# Helices against strands: a minibinder for eIF5

A helix makes most of its backbone hydrogen bonds internally, so when it lies against strands and loops, its side chains must do nearly all the work. They have to cover greasy patches while finding partners for polar groups that lose their water. That was the problem posed by this site on eukaryotic translation initiation factor 5 (eIF5) from Neoptera, where methionines, histidines and charged residues lay close together.

Target sequence: MGSVNVNRNVSDAFYRYKMPRIQAKVEGKGNGIKTVIVNMVDVAKTIGRPATYPTLYFGCELDVQIQFDFRNERFIVNGSHDATTLQDLLDGFIRKYVLCPACDNPETELMLMVSSKRGTISQGCKACGHHGLLESNHKLNTYILKNPPSLNDK

Starting binder: DKEIRRIIKKVDKLFEEIIKILEALGEKRRLEEYKEFYKEFREFVEEAMKKGLSKFDEKYRRYLYRLYRFLRRLLKRLRRKRERERERERQ

Computed backbone of the complex, before any changes:
């Protein structure tokens, strides 16, 4: 239906942080079957991340290839996957990359501090002021370091 | 290059203002965290200056602008919190 709470552990209907429910469309047949997340851009915008990040997270968790067609805003996960499965995976991404570890507020940003030796991912929370190294240790971190959020991403 | 120096100065001022407000609010733990954060920022700036601002790569620039945006938004929130406390103290 329309929207859900960004933090799944908050059941309060008056919780102010809402996001669209994932809308997925299965296309193709046989070995060419794929799942298009038709509203991935809208979902990603509400949680303040590039749409590539949750999509790659889905690929990592499902152990499948993903495809980006930026011109047509198509975010594709190989295989047949229902919206409920993708919504559950999105919750995992939000817990690891979006919610503040100190206050659970989703108004956070990822900041990549680059040094001559290596980059690190830090997270800042606009609600409580928490700042520190990203606590998640997931395969997606390598992608994020190579593909940091652009200045145009929320 | 001139723009980068301007943003660095703006970030310095934002850190100073945030530290002042955290001290006024009595938030001792957050105050110490932001003093340490500011020290980390100054180390970042020092490293960037050693490499030369003309060699300031896109990743350094992205970090600087995102940090500036983050601190500006945090400062606005902290100012509203301080105003609410001052209103309660008048009653």
């Amino acid at each position: 239906m329309g929207s859900v709470n960004v933090n799944r552990n908050v059941s309060d209907a008056f919780y102010r942080y809402k996001m669209p429910r994932i809308q997925a469309k299965v296309e193709g047949k046989g070995n060419g079957i794929k799942t298009v997340i038709v509203n991935m851009v809208d979902v990603a915008k509400t949680i303040g991340r590039p749409a590539t990040y949750p999509t790659l997270y889905f690929g990592c968790e499902l152990d499948v290839q993903i495809q980006f067609d930026f011109r047509n805003e198509r975010f594709i996960v190989n295989g047949s996957h229902d919206a409920t499965t993708l919504q559950d995976l999105l919750d995992g991404f939000i817990r690891k990359y979006v919610l503040c570890p100190a206050c659970d507020n989703p108004e956070t940003e990822l900041m990549l501090m680059v040094s001559s030796k290596r980059g690190t991912i830090s997270q800042g929370c606009k609600a409580c002021g928490h700042h520190g190294l990203l606590e998640s240790n997931h395969k997606l971190n390598t992608y994020i370091l190579k593909n940091p959020p652009s200045l145009n991403d929320k | 290059d001139k723009e980068i120096r301007r943003i660095i100065k703006k970030v310095d001022k934002l850190f100073e203002e945030i530290i002042k407000i955290l001290e006024a609010l009595g938030e001792k733990r957050r105050l110490e965290e932001y003093k340490e954060f500011y020290k980390e920022f100054r180390e970042f700036v020092e490293e960037a200056m050693k490499k030369g601002l003309s060699k300031f790569d896109e990743k350094y620039r992205r970090y600087l602008y995102r940090l500036y945006r983050f601190l500006r938004r945090l400062l606005k929130r902290l100012r509203r919190k301080r105003e609410r406390e001052r209103e309660r103290e008048r009653q």

All structures and outcomes described here came from computational models, and none was measured in an experiment.

The 91-residue binder met the target through helices 2 and 3. Below, residues numbered above 100 belong to the target, and the rest to the binder. Each mutant was made from, and compared with, the best design so far, called the parent.

## The middle of helix 2

The first mutant combined Phe37Trp and Glu40Phe in helix 2 with Lys59Gln in helix 3. Phe37 had rested on the target's His131, Glu40 had grazed Met113 and His131, and Lys59 had lain against Val114. Predicted binding was weaker, with no reliable placement on the target. Two larger rings may have crowded His131, although no single mutation could be blamed.

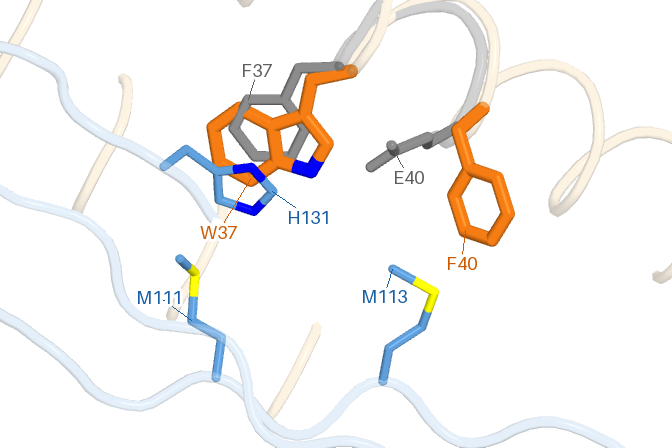
Phe37Trp and Glu40Phe near Met111, Met113 and His131, with old side chains gray, new ones orange and target residues blue. Only one of the repeated predictions is pictured each time, with dashes for its possible hydrogen bonds; the text goes by what most predictions agree on, which may be fewer bonds.

Tyr34Leu altered a helix 2 residue that both touched the target's Gly129 and hydrogen-bonded to its backbone. This mutant underperformed in silico, and its position was uncertain. Leucine has neither a ring nor a polar group, so either may have mattered here.

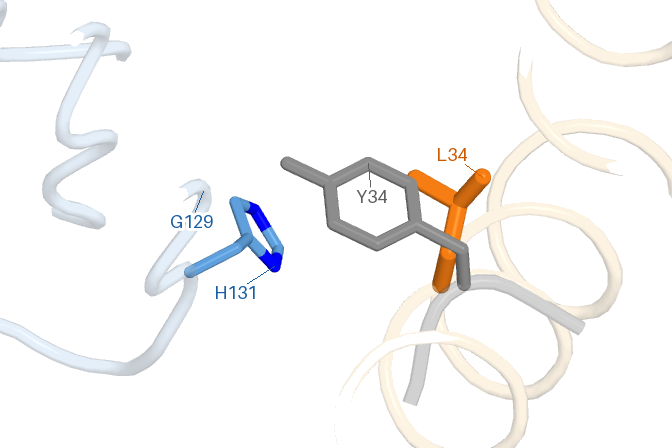
Tyr34Leu beside the target's Gly129 and His131.

## Helix 3 and its surroundings

Lys51Gly, Arg62Leu, Phe70Asn and Arg77Tyr came together. Lys51 had no lasting contact, the arginines bonded to the target's backbone at Pro148 and Lys126 respectively, and Phe70 covered Met111 and Gly124 through Lys126. The mutant was expected to be a weaker binder and had no dependable binding mode. Trading a broad nonpolar ring for a small amide was one plausible cost among several.

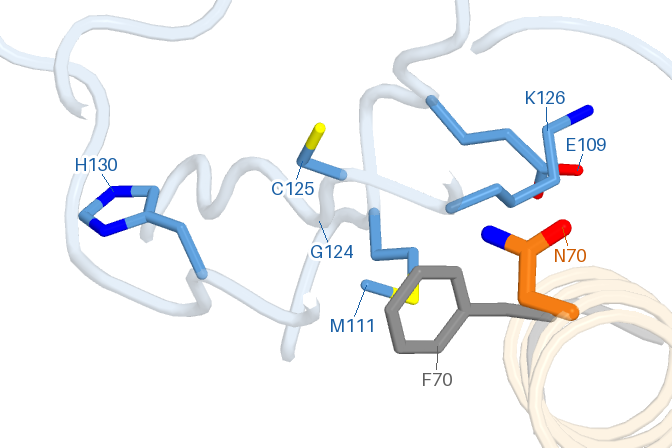
Phe70Asn with the target's Met111, Gly124, Cys125 and Lys126.

The next mutant carried Glu47Arg, Tyr65Phe, Arg66Tyr and Arg69Lys. Glu47 had hydrogen-bonded to the target's Ser116, and Arg66 to the backbone of Ser150 and Lys154. Tyr65 had leaned on Leu151, which Arg69 only brushed. It was predicted to bind more weakly, without a settled orientation. Hydrogen bonds at two separate loops may have been disrupted at once.

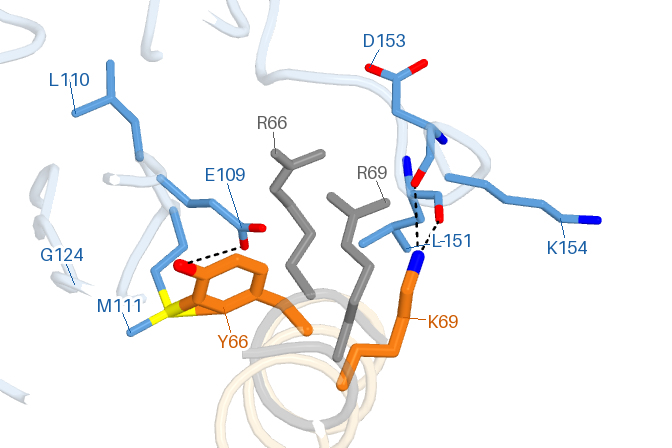
Arg66Tyr and Arg69Lys near the target's Glu109, Met111 and Leu151.

Arg62Gln, Leu67Gly, Arg69Glu and Arg77Val all fell in helix 3. Arg62 and Arg77 had supplied backbone hydrogen bonds, while Leu67 and Arg69 lightly touched the target's Met111 and Leu151 respectively. Predicted binding was weaker, and no convincing complex emerged. Besides the loss of three arginines, the flexible glycine could have loosened the helix.

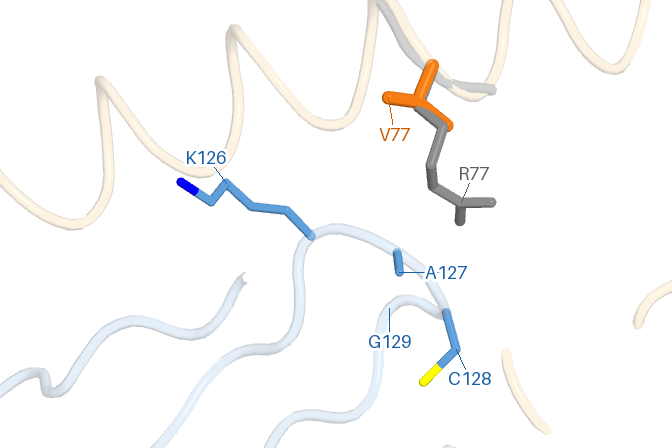
Arg77Val beside the target's Lys126, Ala127 and Cys128.

Tyr63Phe removed just a hydroxyl from a ring lying across the target's Met111, Leu112 and Met113. The mutant underperformed in silico and could not be placed with confidence. No hydrogen bond to the target had been seen for that hydroxyl, so the contacts left the result unexplained.

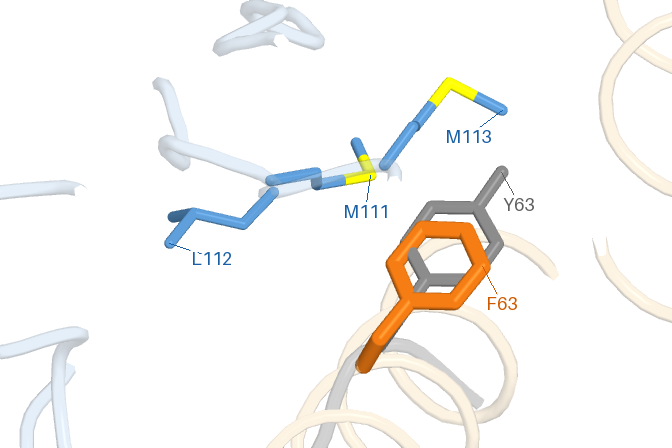
Tyr63Phe against the target's Met111, Leu112 and Met113.

Arg29Lys, Ser54Glu and Leu67Ile changed two residues without steady target contacts and one, Leu67, that grazed Met111. Predicted binding was much stronger, and this mutant became the parent. The new residues touched no more than the old ones. Elsewhere, Glu33 gained a hydrogen bond to the backbone of His131, Tyr34 reached His131 and Arg66 reached Met111, while Arg77 left Ala127. A subtle reseating of the helices may have helped, but its cause was not isolated.

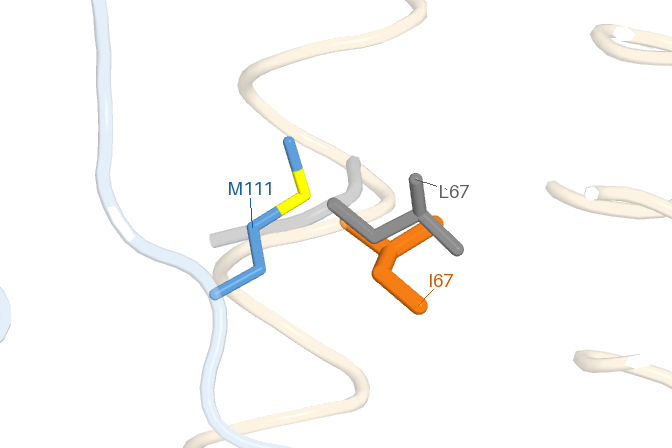
Leu67Ile next to the target's Met111.

## Around the target's histidines

Glu33Tyr, Phe37Leu, Glu47His and Arg77Gln were made together. Glu33 and Phe37 had engaged the target's His131, Glu47 had bonded to Ser116, and Arg77 in this parent formed a salt bridge with Glu107. The mutant was expected to be a far weaker binder, and no reliable pose was found. Replacing three charged partners probably cost polar contacts across the site.

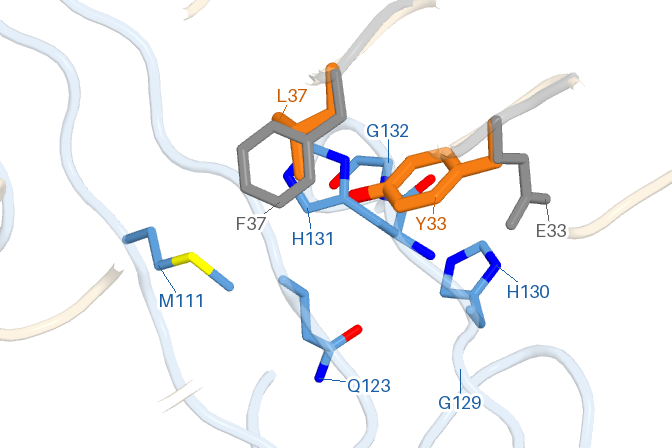
Glu33Tyr and Phe37Leu near the target's His130, His131 and Gly132.

Another mutant joined Arg30Tyr, Lys51Asn, Arg66Leu and Arg77Asn. Arg30 had bonded to the backbone of the target's Cys128, Lys51 had been free, and Arg66 and Arg77 had paired with Glu109 and Glu107. It underperformed badly in silico. The binder shifted: Tyr30 hydrogen-bonded to Ser122 and lay along His131 through Leu133, Leu66 met Leu151, and Asn77 met Gly124. These contacts apparently did not repay the loss of both salt bridges and of the Tyr63 contact with Met113.

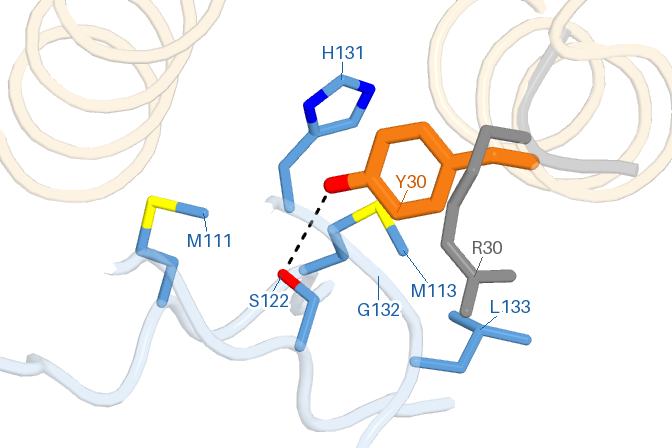
Arg30Tyr with the target's Ser122, His131, Gly132 and Leu133.

Glu33Gln, Arg62His and Tyr65Ile altered the partner of the target's His131 backbone and two residues resting on Leu151, with Arg62 also touching Pro148. This mutant was predicted to bind more weakly. Gln33 kept the backbone bond and added one to His130, and both other residues still met Leu151, though His62 missed Pro148. Shorter side chains may have covered that loop less well, but the contacts gave no clear explanation.

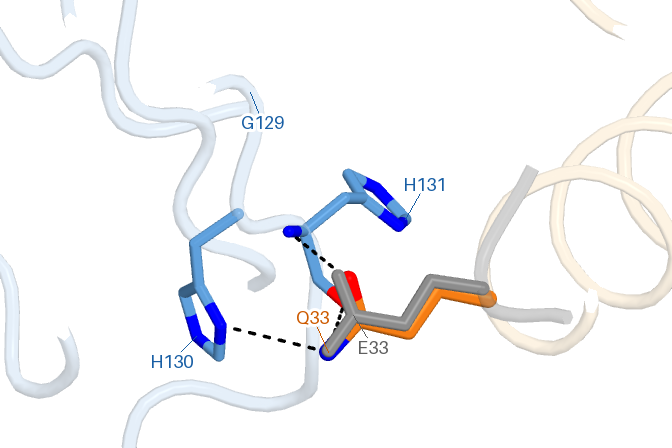
Glu33Gln beside the target's Gly129, His130 and His131.

Phe37Asn put a small amide in place of the ring on the target's His131. Predicted binding was much weaker. Asn37 hydrogen-bonded to both the side chain and backbone of His131, but Glu33 lost its bond there and Arg30 left Gly129 and His130. The position seemed to prefer nonpolar surface. New hydrogen bonds can gain little when they merely replace bonds to water.

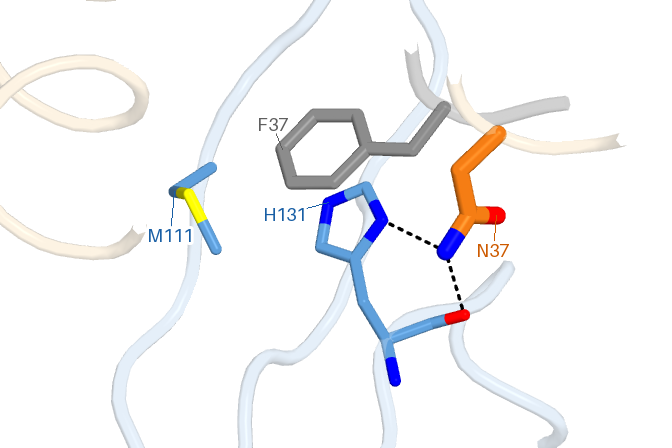
Phe37Asn with the target's Met111 and His131.

## The charged edges

Arg77Glu reversed the charge of the helix 3 residue paired with the target's Glu107. The mutant was expected to be a much weaker binder and lacked a trustworthy pose. An attraction had probably become a repulsion.

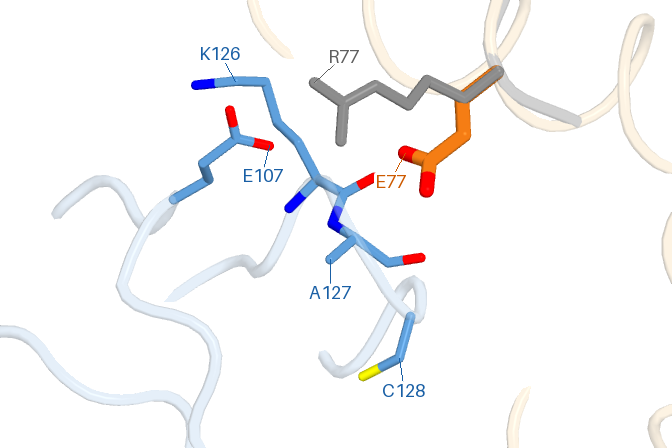
Arg77Glu near the target's Glu107, Lys126 and Ala127.

Lys51Glu reversed a charge in helix 2, where the lysine had no steady target partner. It outperformed the parent in silico by a wide margin and took its place. Glu51 settled against Ser115 and Ser116, hydrogen-bonding to the side chain and backbone of the latter. A carboxylate accepts such bonds well, and it may also have suited the positive Lys117 and Arg118 in that loop. Glu33 gained a bond to His130, while Lys59 left Val114.

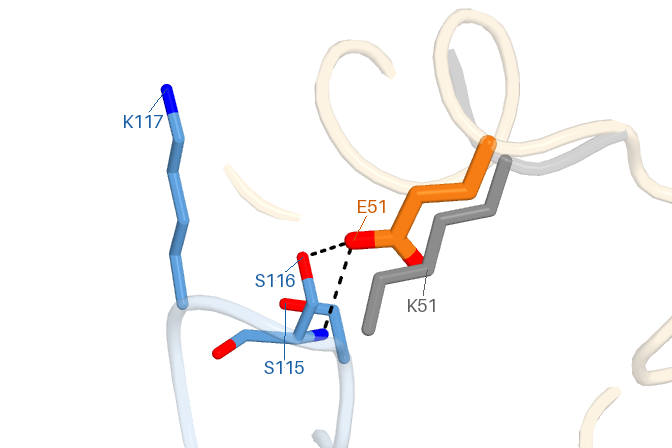
Lys51Glu beside the target's Ser115, Ser116 and Lys117.

## The central strands

Glu40Trp, Phe44Ile, Tyr63Ala and Arg66Tyr spanned both helices. Glu40 had skimmed the target's Met113, Arg118 and His131, and Phe44 had covered Met113, Val114 and Arg118. Tyr63 had touched Leu112, Val114 and Pro148, and Arg66 had paired with Glu109. The mutant was predicted to bind far more weakly, with no secure placement. Removing two central rings and a salt bridge probably took away too much support.

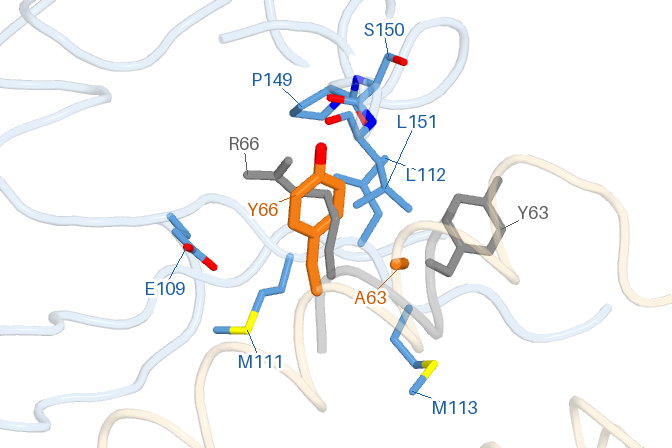
Arg66Tyr and Tyr63Ala near the target's Glu109, Met111, Leu112 and Met113.

Arg30Leu, Tyr34His, Phe37Val and Phe44Trp reshaped helix 2. Arg30 and Tyr34 had bonded to the target's backbone at Cys128 and Gly129, Phe37 had touched both methionines and His131, and Phe44 had lain over Met113, Val114 and Arg118. Predicted binding was stronger, making this the new parent. Leu30 rested on His130, His34 hydrogen-bonded to His131, and Val37 fitted against Ser122 and His131 through Leu133. Trp44 kept nonpolar contact and added a bond to the Val114 backbone, as an indole NH can. Smaller side chains may have let the helix sit closer, though the four mutations shared the credit.

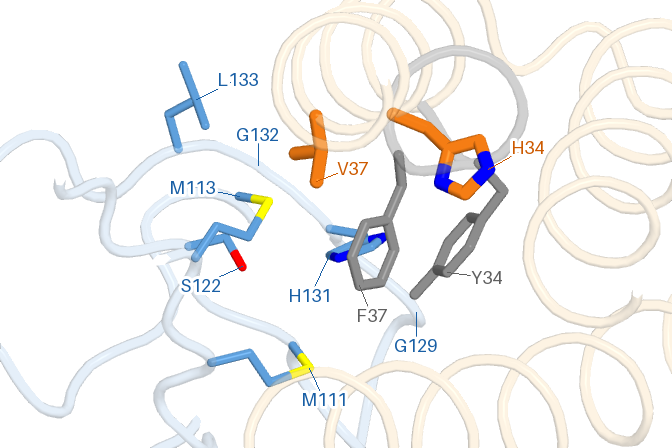
Phe37Val and Tyr34His with the target's Ser122, His131 and Leu133.

Glu33Leu, Val37Trp, Arg69Ala and Arg77Tyr replaced the valine beside the target's His131 and residues bonded to His130, the Leu151 backbone and the Ala127 backbone. This mutant underperformed severely in silico, and its pose was unresolved. Tryptophan may have overfilled the valine's space while three polar contacts were also given up.

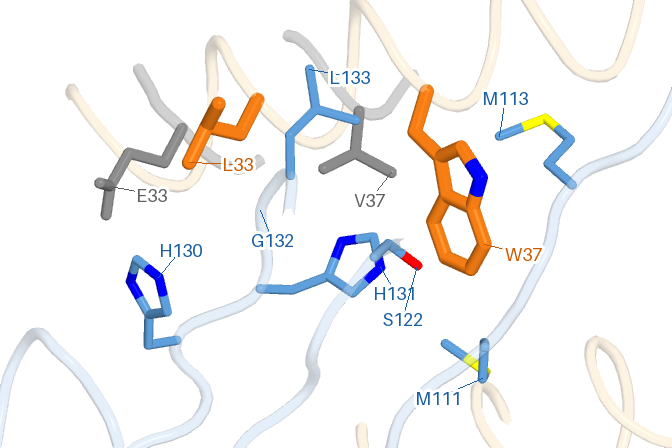
Val37Trp and Glu33Leu near the target's His130, His131 and Leu133.

## What this target wants

The best design carried Arg29Lys, Arg30Leu, Tyr34His, Phe37Val, Phe44Trp, Lys51Glu, Ser54Glu and Leu67Ile. Its interface was modelled with confidence, and it was predicted to bind far more tightly than the starting binder.

Final binder: DKEIRRIIKKVDKLFEEIIKILEALGEKKLLEEHKEVYKEFREWVEEAMKEGLEKFDEKYRRYLYRIYRFLRRLLKRLRRKRERERERERQ

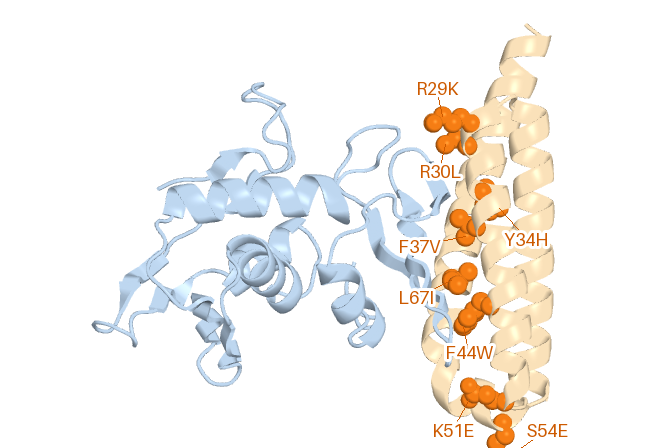
The final complex, with the target pale blue, the binder pale orange and side chains differing from the start as orange spheres.

The predictions favored a nonpolar centre over the target's Met111 through Val114, supplied by the binder's Phe41, Trp44, Tyr63, Ile67 and Phe70. Opposite His131, they favored a hydrogen-bonding ring at position 34 and a nonpolar residue at 37, with valine serving in the best design.

Around that centre, they favored complementary charge. Arg66 and Arg73 faced the target's Glu109, Arg77 reached the edge near Glu107 and Ala127, and Glu40 and Glu43 faced Arg118. Glutamate was preferred to lysine at 51, although its Ser116 contacts did not persist in the final model.

The clearest changes to avoid, each tested alone, were leucine at 34, asparagine at 37, phenylalanine at 63 and glutamate at 77. Tryptophan at 37 and replacements of Arg66 also accompanied weaker predicted binding, but only in combination with other mutations.